The starting design was a 117-residue nanobody modeled against an actinomycete protein containing an IS4-like transposase domain, possibly represented by just one domain.

Target: MLVIADRGFYRFRLWADAAATGADLLFRMSAGPELPVVEPLPDGSYLSFLLDPRVRGRRSNQKHRGSAVLEEPSGPTVRVIEYEVTNRDGSGDLFCLITTILDPTDAAAAELADAYNQRWGATRSRTGLSS

Starting nanobody: QVQLQESGGGLVQAGGSLRLSCAASGSTLSNYTVGWYRQAPGKQRELVAVIALRGTYYADSVKGRFTISRDNAKNTVYLQMDSLRPEDTAVYYCNAIKITYEQLEYWGQGTQVTVSS

Predicted starting complex, target first:
Amino acid sequence: MLVIADRGFYRFRLWADAAATGADLLFRMSAGPELPVVEPLPDGSYLSFLLDPRVRGRRSNQKHRGSAVLEEPSGPTVRVIEYEVTNRDGSGDLFCLITTILDPTDAAAAELADAYNQRWGATRSRTGLSS
Amino acid sequence: QVQLQESGGGLVQAGGSLRLSCAASGSTLSNYTVGWYRQAPGKQRELVAVIALRGTYYADSVKGRFTISRDNAKNTVYLQMDSLRPEDTAVYYCNAIKITYEQLEYWGQGTQVTVSS
């Protein structure tokens, strides 16, 4: 069962709760958030993690207090898929997906990109259907 | 077809610096994930560094000494190598991967880096 969500639906709590049900997730991330590359994968995707806001908050307090030891940033492991959809004029739109499907042999990055695009019609012409 | 050309290799004394370049022709690198790999004689090829759209990766053996960067205006990815050691001696290869409806993957021919003691 694959739960696919468009840009803007991502919340750390939502992700964590949905993943805990055992569902496979595929969310589009909005532009901007850094996703550290923990491990590059052979298909061009990579492993990363979602910084837990409680960890982020504790780290912020440790810095403010001048603590000698900072907690390492952590959170749930995700696989990141960065891909391009080519428009008719040859330009490309960039997408960033995060997923719980961590092993590329279970689903290749291109297959997940295609599944996302089919769900939200990202492969449809920018001019719509030909008249 | 994308073609990748590495340059900037050569002979350098330990503690020195080199900057490798991976220049692309036939397409822009701006939407590619670009990596540097190296292979020393008799050893397996190993990943050195990666620049993706949202982050970078460095192998533990090069963290703090090597920096990967991208210049989209020159269609080039760089590997700045500082504090070079004899164990960094290898052929360095550039790799570029882009995901569309399929994976597109290209490799350069390699550039030799030799670090003398």

With both chains numbered sequentially, the binder's CDR2 lay across the target's E82, L94 and the stretch from S30 to P40. CDR3 reached D43, G44 and the helical A110, and its I99 made a backbone hydrogen bond with the target strand at E84. All structures and binding effects here were computed, and none has been tested experimentally.

## Candidate 1

A52N changed a CDR2 alanine resting on the target's Y46, and Q103W a CDR3 glutamine against D43. Swapped into the starting design, they severely impaired predicted binding. No reliable pose emerged, so crowding by either larger side chain was only a guess.

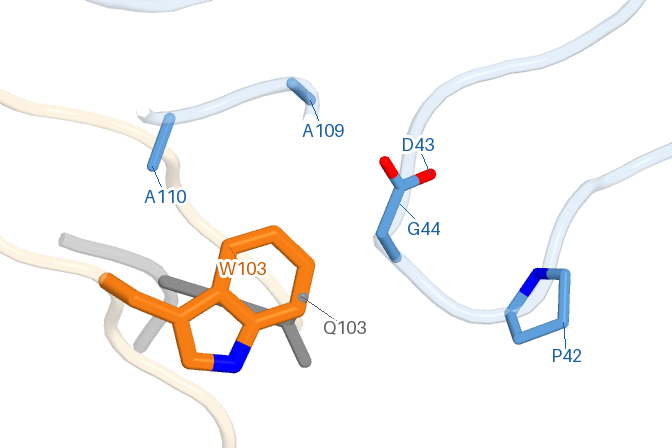
Q103W near the target's P42, D43 and G44, with the old side chain gray, the new one orange and target residues blue. Dashes in these pictures mark polar contacts in a single prediction; the text follows the consensus of the predictions, so the two can differ.

## Candidate 2

R54Y replaced a CDR2 arginine that hydrogen-bonded to the target backbone at S30 and P33. Y57R replaced a ring lying on V37, V38 and P40. Relative to the starting design, this candidate was predicted to bind far worse. Its placement was uncertain, but tyrosine may have missed the backbone bonds, or arginine may have suited the greasy patch poorly.

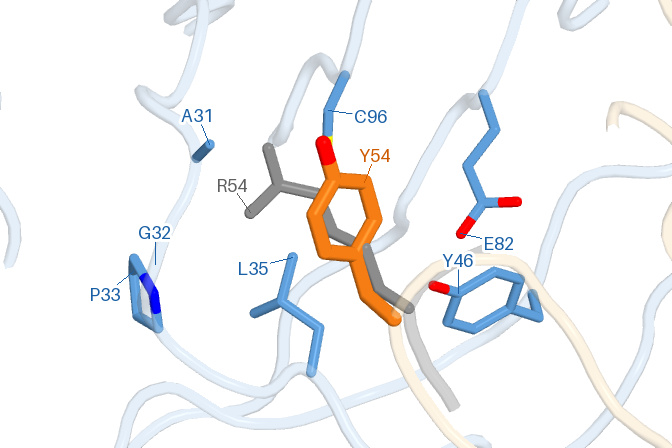
R54Y among the target's P33, L35 and E82.

## Candidate 3

G55L enlarged a CDR2 glycine grazing the target's L35 and V37, and T100L changed a CDR3 threonine brushing E84. Judged against the starting design, they greatly diminished predicted binding. No dependable pose formed, though losing glycine might have strained the loop.

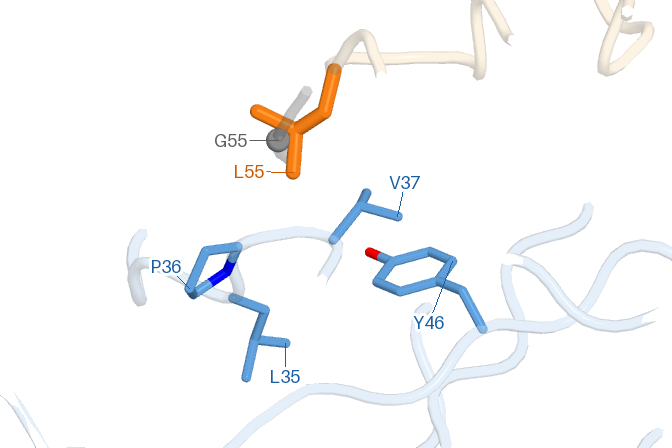
G55L beside the target's L35 and V37.

## Candidate 4

R54I removed the arginine bonded to the target backbone, G55T altered its neighboring glycine, and Y101R replaced a CDR3 tyrosine skimming A110. Prediction placed them below the starting design. T55 hydrogen-bonded to the target's E82 and R101 formed a salt bridge with D114, but the binder shifted. Losing the S30 and P33 bonds, along with packing on Y46, may have outweighed those gains.

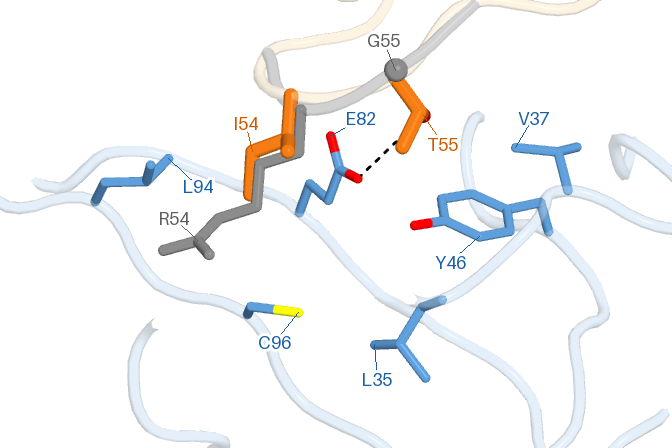
R54I and G55T near the target's L35, E82 and L94, with the old binder laid onto the new pose.

## Candidate 5

L53R changed a CDR2 leucine against the target's E82 and L94, while Y57F removed the hydroxyl from the ring over V37, V38 and P40. Together they boosted predicted binding and gave the new working design. R53 kept the packing and formed a salt bridge with E82, as did R54, while F57 also reached E39. Charge pairing plausibly helped, though neither replacement was tried alone.

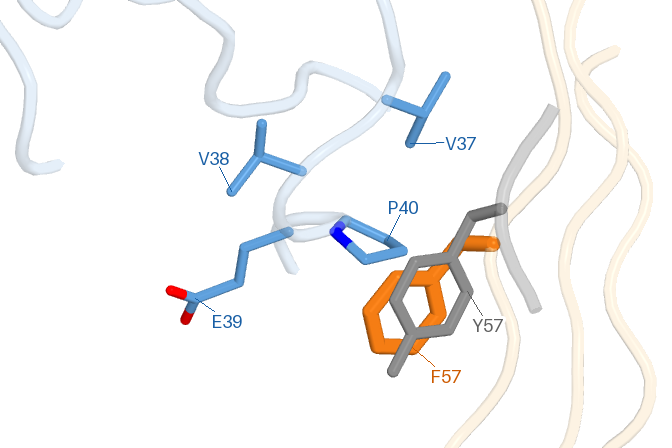
Y57F over the target's V37, V38, E39 and P40.

## Candidate 6

R54N shortened the arginine linking the target's S30, P33 and E82, and T100I changed a threonine loosely touching Y83 and E84. Relative to the working design, the pair was expected to bind much worse. The model found no convincing pose; asparagine may have lacked the necessary reach and charge.

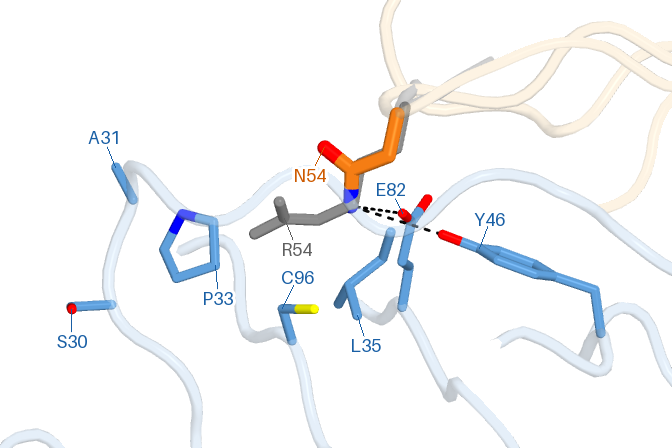
R54N near the target's S30, P33 and E82.

## Candidate 7

R53K and R54L replaced both arginines paired with the target's E82, and F57L replaced the ring on V37 through P40. They conferred sharply diminished binding in the prediction. With no trustworthy pose, the cause stayed open, although lysine offers fewer hydrogen bonds than arginine and leucine's side chain offers none.

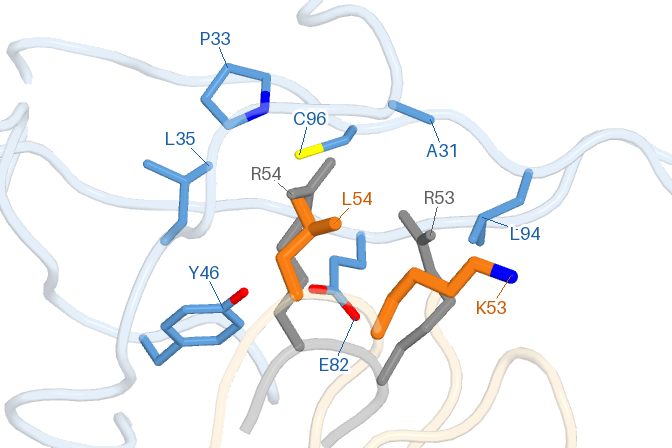
R54L and R53K around the target's L35, E82 and L94.

## Candidate 8

R53E reversed the charge facing the target's E82, and G55L added bulk beside V37. Y101K replaced a tyrosine that now lay on V85, A113, D114 and N117, hydrogen-bonding to the last. The computed result fell far below the working design. No pose was credible, and repulsion between E53 and E82 was one plausible cause.

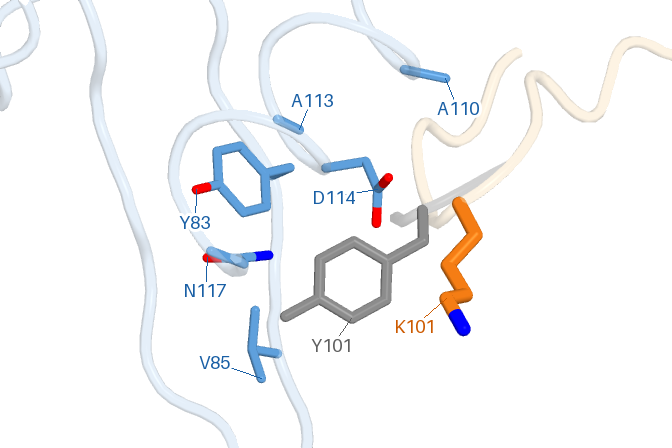
Y101K near the target's V85, D114 and N117.

## Candidate 9

In CDR1, Y32W enlarged a residue with no stable target contact, and T33R lengthened one grazing the target's G44. These replacements improved predicted binding and joined the working design. R33 packed on G44 and hydrogen-bonded to the backbone of L41 and S45, while W32 showed no steady contact. Arginine's reach to backbone oxygens seemed the likelier explanation, though it was never isolated.

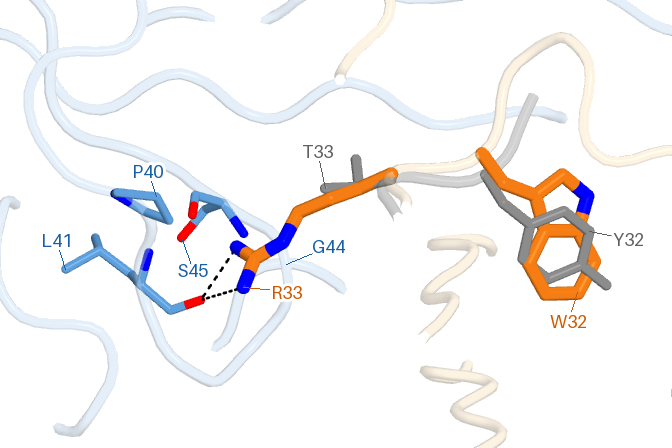
T33R and Y32W by the target's L41, G44 and S45.

## Candidate 10

R33S shortened the arginine bonded to the target's L41 and S45, F57L removed the ring over V37, V38 and P40, and I97T changed a CDR3 contact with G44. This candidate was predicted to bind far worse than the working design. It had no reliable pose, perhaps because all three side chains shrank.

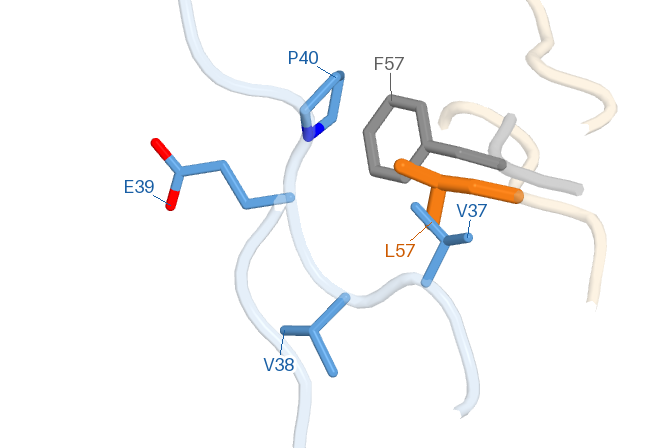
F57L over the target's V37, V38 and P40.

## Candidate 11

N31T altered a CDR1 residue on the target's L94, and Q103A trimmed the glutamine against D43. They conferred essentially no change in predicted binding and were not kept. T31 added a hydrogen bond to E84, while A103 only brushed D43. The effects may have canceled, or both may have been small.

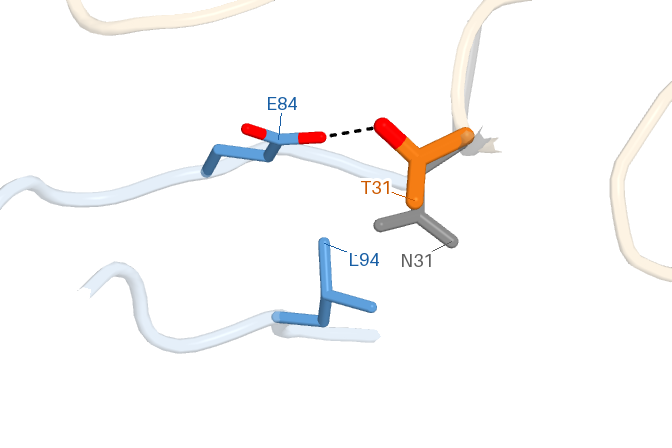
N31T beside the target's E84 and L94.

## Candidate 12

T100L changed the threonine skimming the target's E84, Y101L the tyrosine spanning V85 and the helix, and Q103Y the contact with D43. Prediction put them below the working design. L100 packed on E84 and Y103 hydrogen-bonded to the P42 backbone, but L101 held no steady contact. Losing the helix contacts probably outweighed the additions.

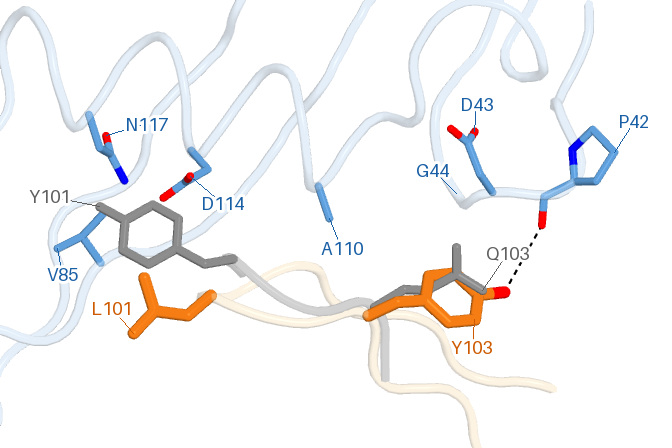
Y101L and Q103Y with the target's P42, D43, D114 and N117.

## Candidate 13

N31T returned beside the target's L94, with L29I in CDR1 and L104Y in CDR3, neither site steadily touching the target. The trio boosted predicted binding and was carried forward. T31 again hydrogen-bonded to E84, and R53 and R54 gained backbone hydrogen bonds to E82, although the binder's R54 and K98 lost salt bridges. I29 and Y104 stayed out of contact, so the interface did not fully explain the gain; they may have adjusted the loops.

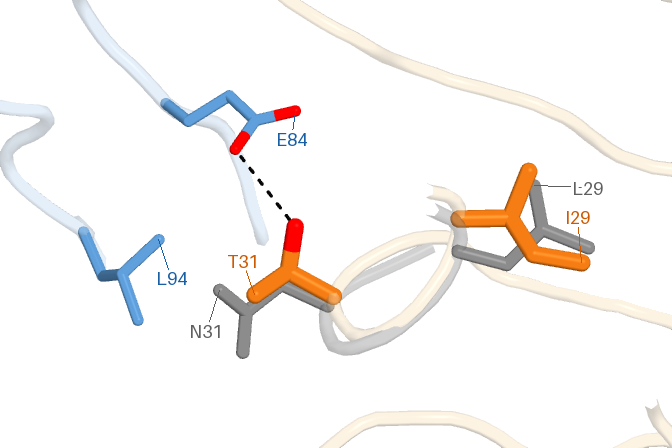
N31T and L29I, with the target's E84 and L94.

## Candidate 14

G55V enlarged the glycine near the target's V37, Y101I replaced the tyrosine on the helix, and E102W changed a CDR3 glutamate grazing A110. Relative to the working design, this candidate was predicted to bind worse. V55 packed on V37 and W102 remained peripheral. I101 lost V85, A113 and the N117 hydrogen bond, suggesting that tyrosine's length and hydroxyl mattered.

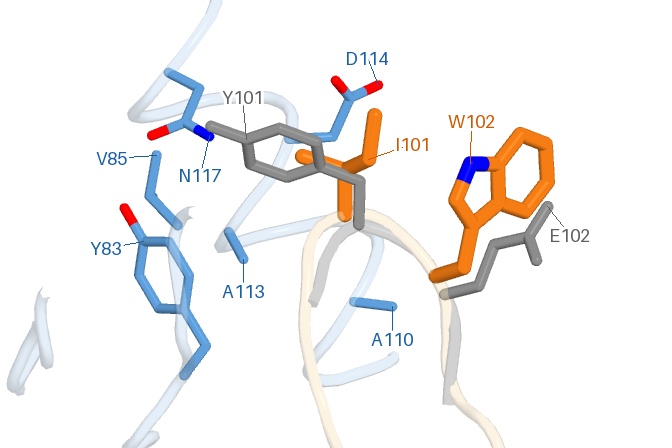
Y101I and E102W near the target's A110, D114 and N117.

## Candidate 15

T31Y replaced the threonine bonded to the target's E84. R33K and R54Y replaced the arginines gripping the target backbone at L41 and S45, and at S30, A31 and P33. Predicted binding was greatly diminished. Y31 lost its hydrogen bond, K33 kept only the one to L41, Y54 made only glancing contact, and R53 lost its E82 salt bridge. The thinned polar network probably accounted for the drop.

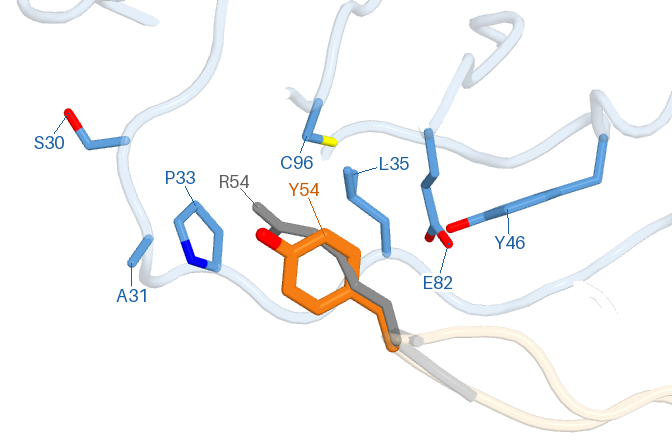
R54Y near the target's S30, A31, P33 and E82.

## Candidate 16

T31Y again changed the partner of the target's E84, R53W replaced the arginine paired with E82, and E102W enlarged the residue skimming A110. The computed outcome lay below the working design. W53 packed broadly on E82, L94, F95 and C96, while W102 added little. That packing apparently could not offset losing the salt bridge and the hydrogen bonds to F95 and E84.

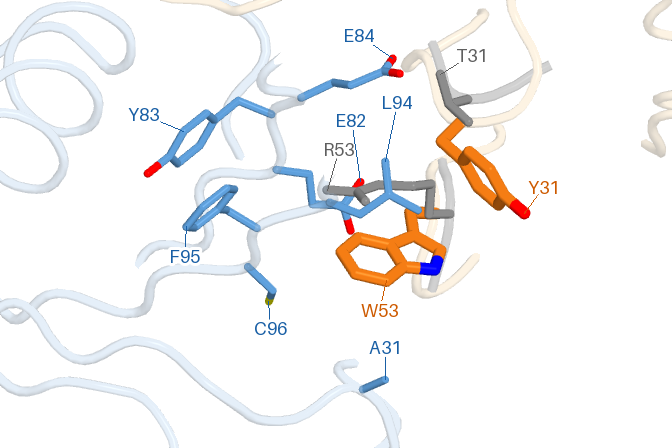
R53W and T31Y among the target's E82, E84, L94 and F95.

## Candidate 17

R54Y replaced the arginine bonded to the target's S30, A31 and P33, and K98Y a CDR3 lysine against E84. Swapped into the working design, they impaired predicted binding. Y98 still lay on E84 and Y54 packed on E82 and C96, but the bonds to the loop vanished, the likeliest cost.

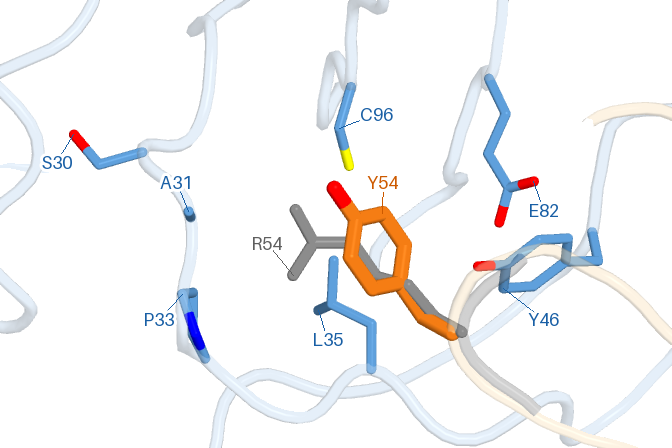
R54Y with the target's P33, E82 and C96.

## What the predictions favor

Candidate 13 was the best overall, predicted to bind far better than the start. It carried L29I, N31T, Y32W, T33R, L53R, Y57F and L104Y. Its interface was confidently modeled, and in this final structure W32 also hydrogen-bonded to the target's E84.

Final nanobody: QVQLQESGGGLVQAGGSLRLSCAASGSTISTWRVGWYRQAPGKQRELVAVIARRGTFYADSVKGRFTISRDNAKNTVYLQMDSLRPEDTAVYYCNAIKITYEQYEYWGQGTQVTVSS

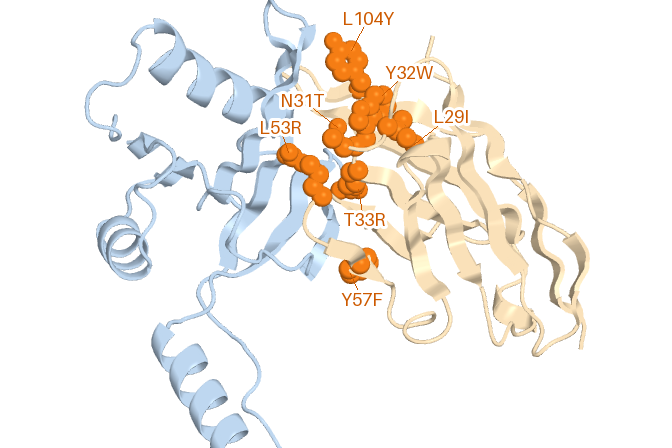
The final complex, with the target pale blue, the binder pale orange and changed side chains as orange spheres.

The predictions favored arginine at three binder positions: 33 and 54 to reach the target's loop backbone, and 53 to pair with E82. They also favored F57 over the hydrophobic V37, V38 and P40, and Y101 against the helix at N117. A small polar residue at 31 could bond to E84, while I99, never varied, held that strand's backbone.

Every candidate that replaced R54, G55 or Y101 fared worse in the models, as did those trading an interface arginine for lysine or an aromatic ring. Those replacements always came with others, so individual blame remained uncertain. The predictions argued for keeping 55 small, avoiding negative charge opposite E82, and not giving up hydrogen bonds for bulk.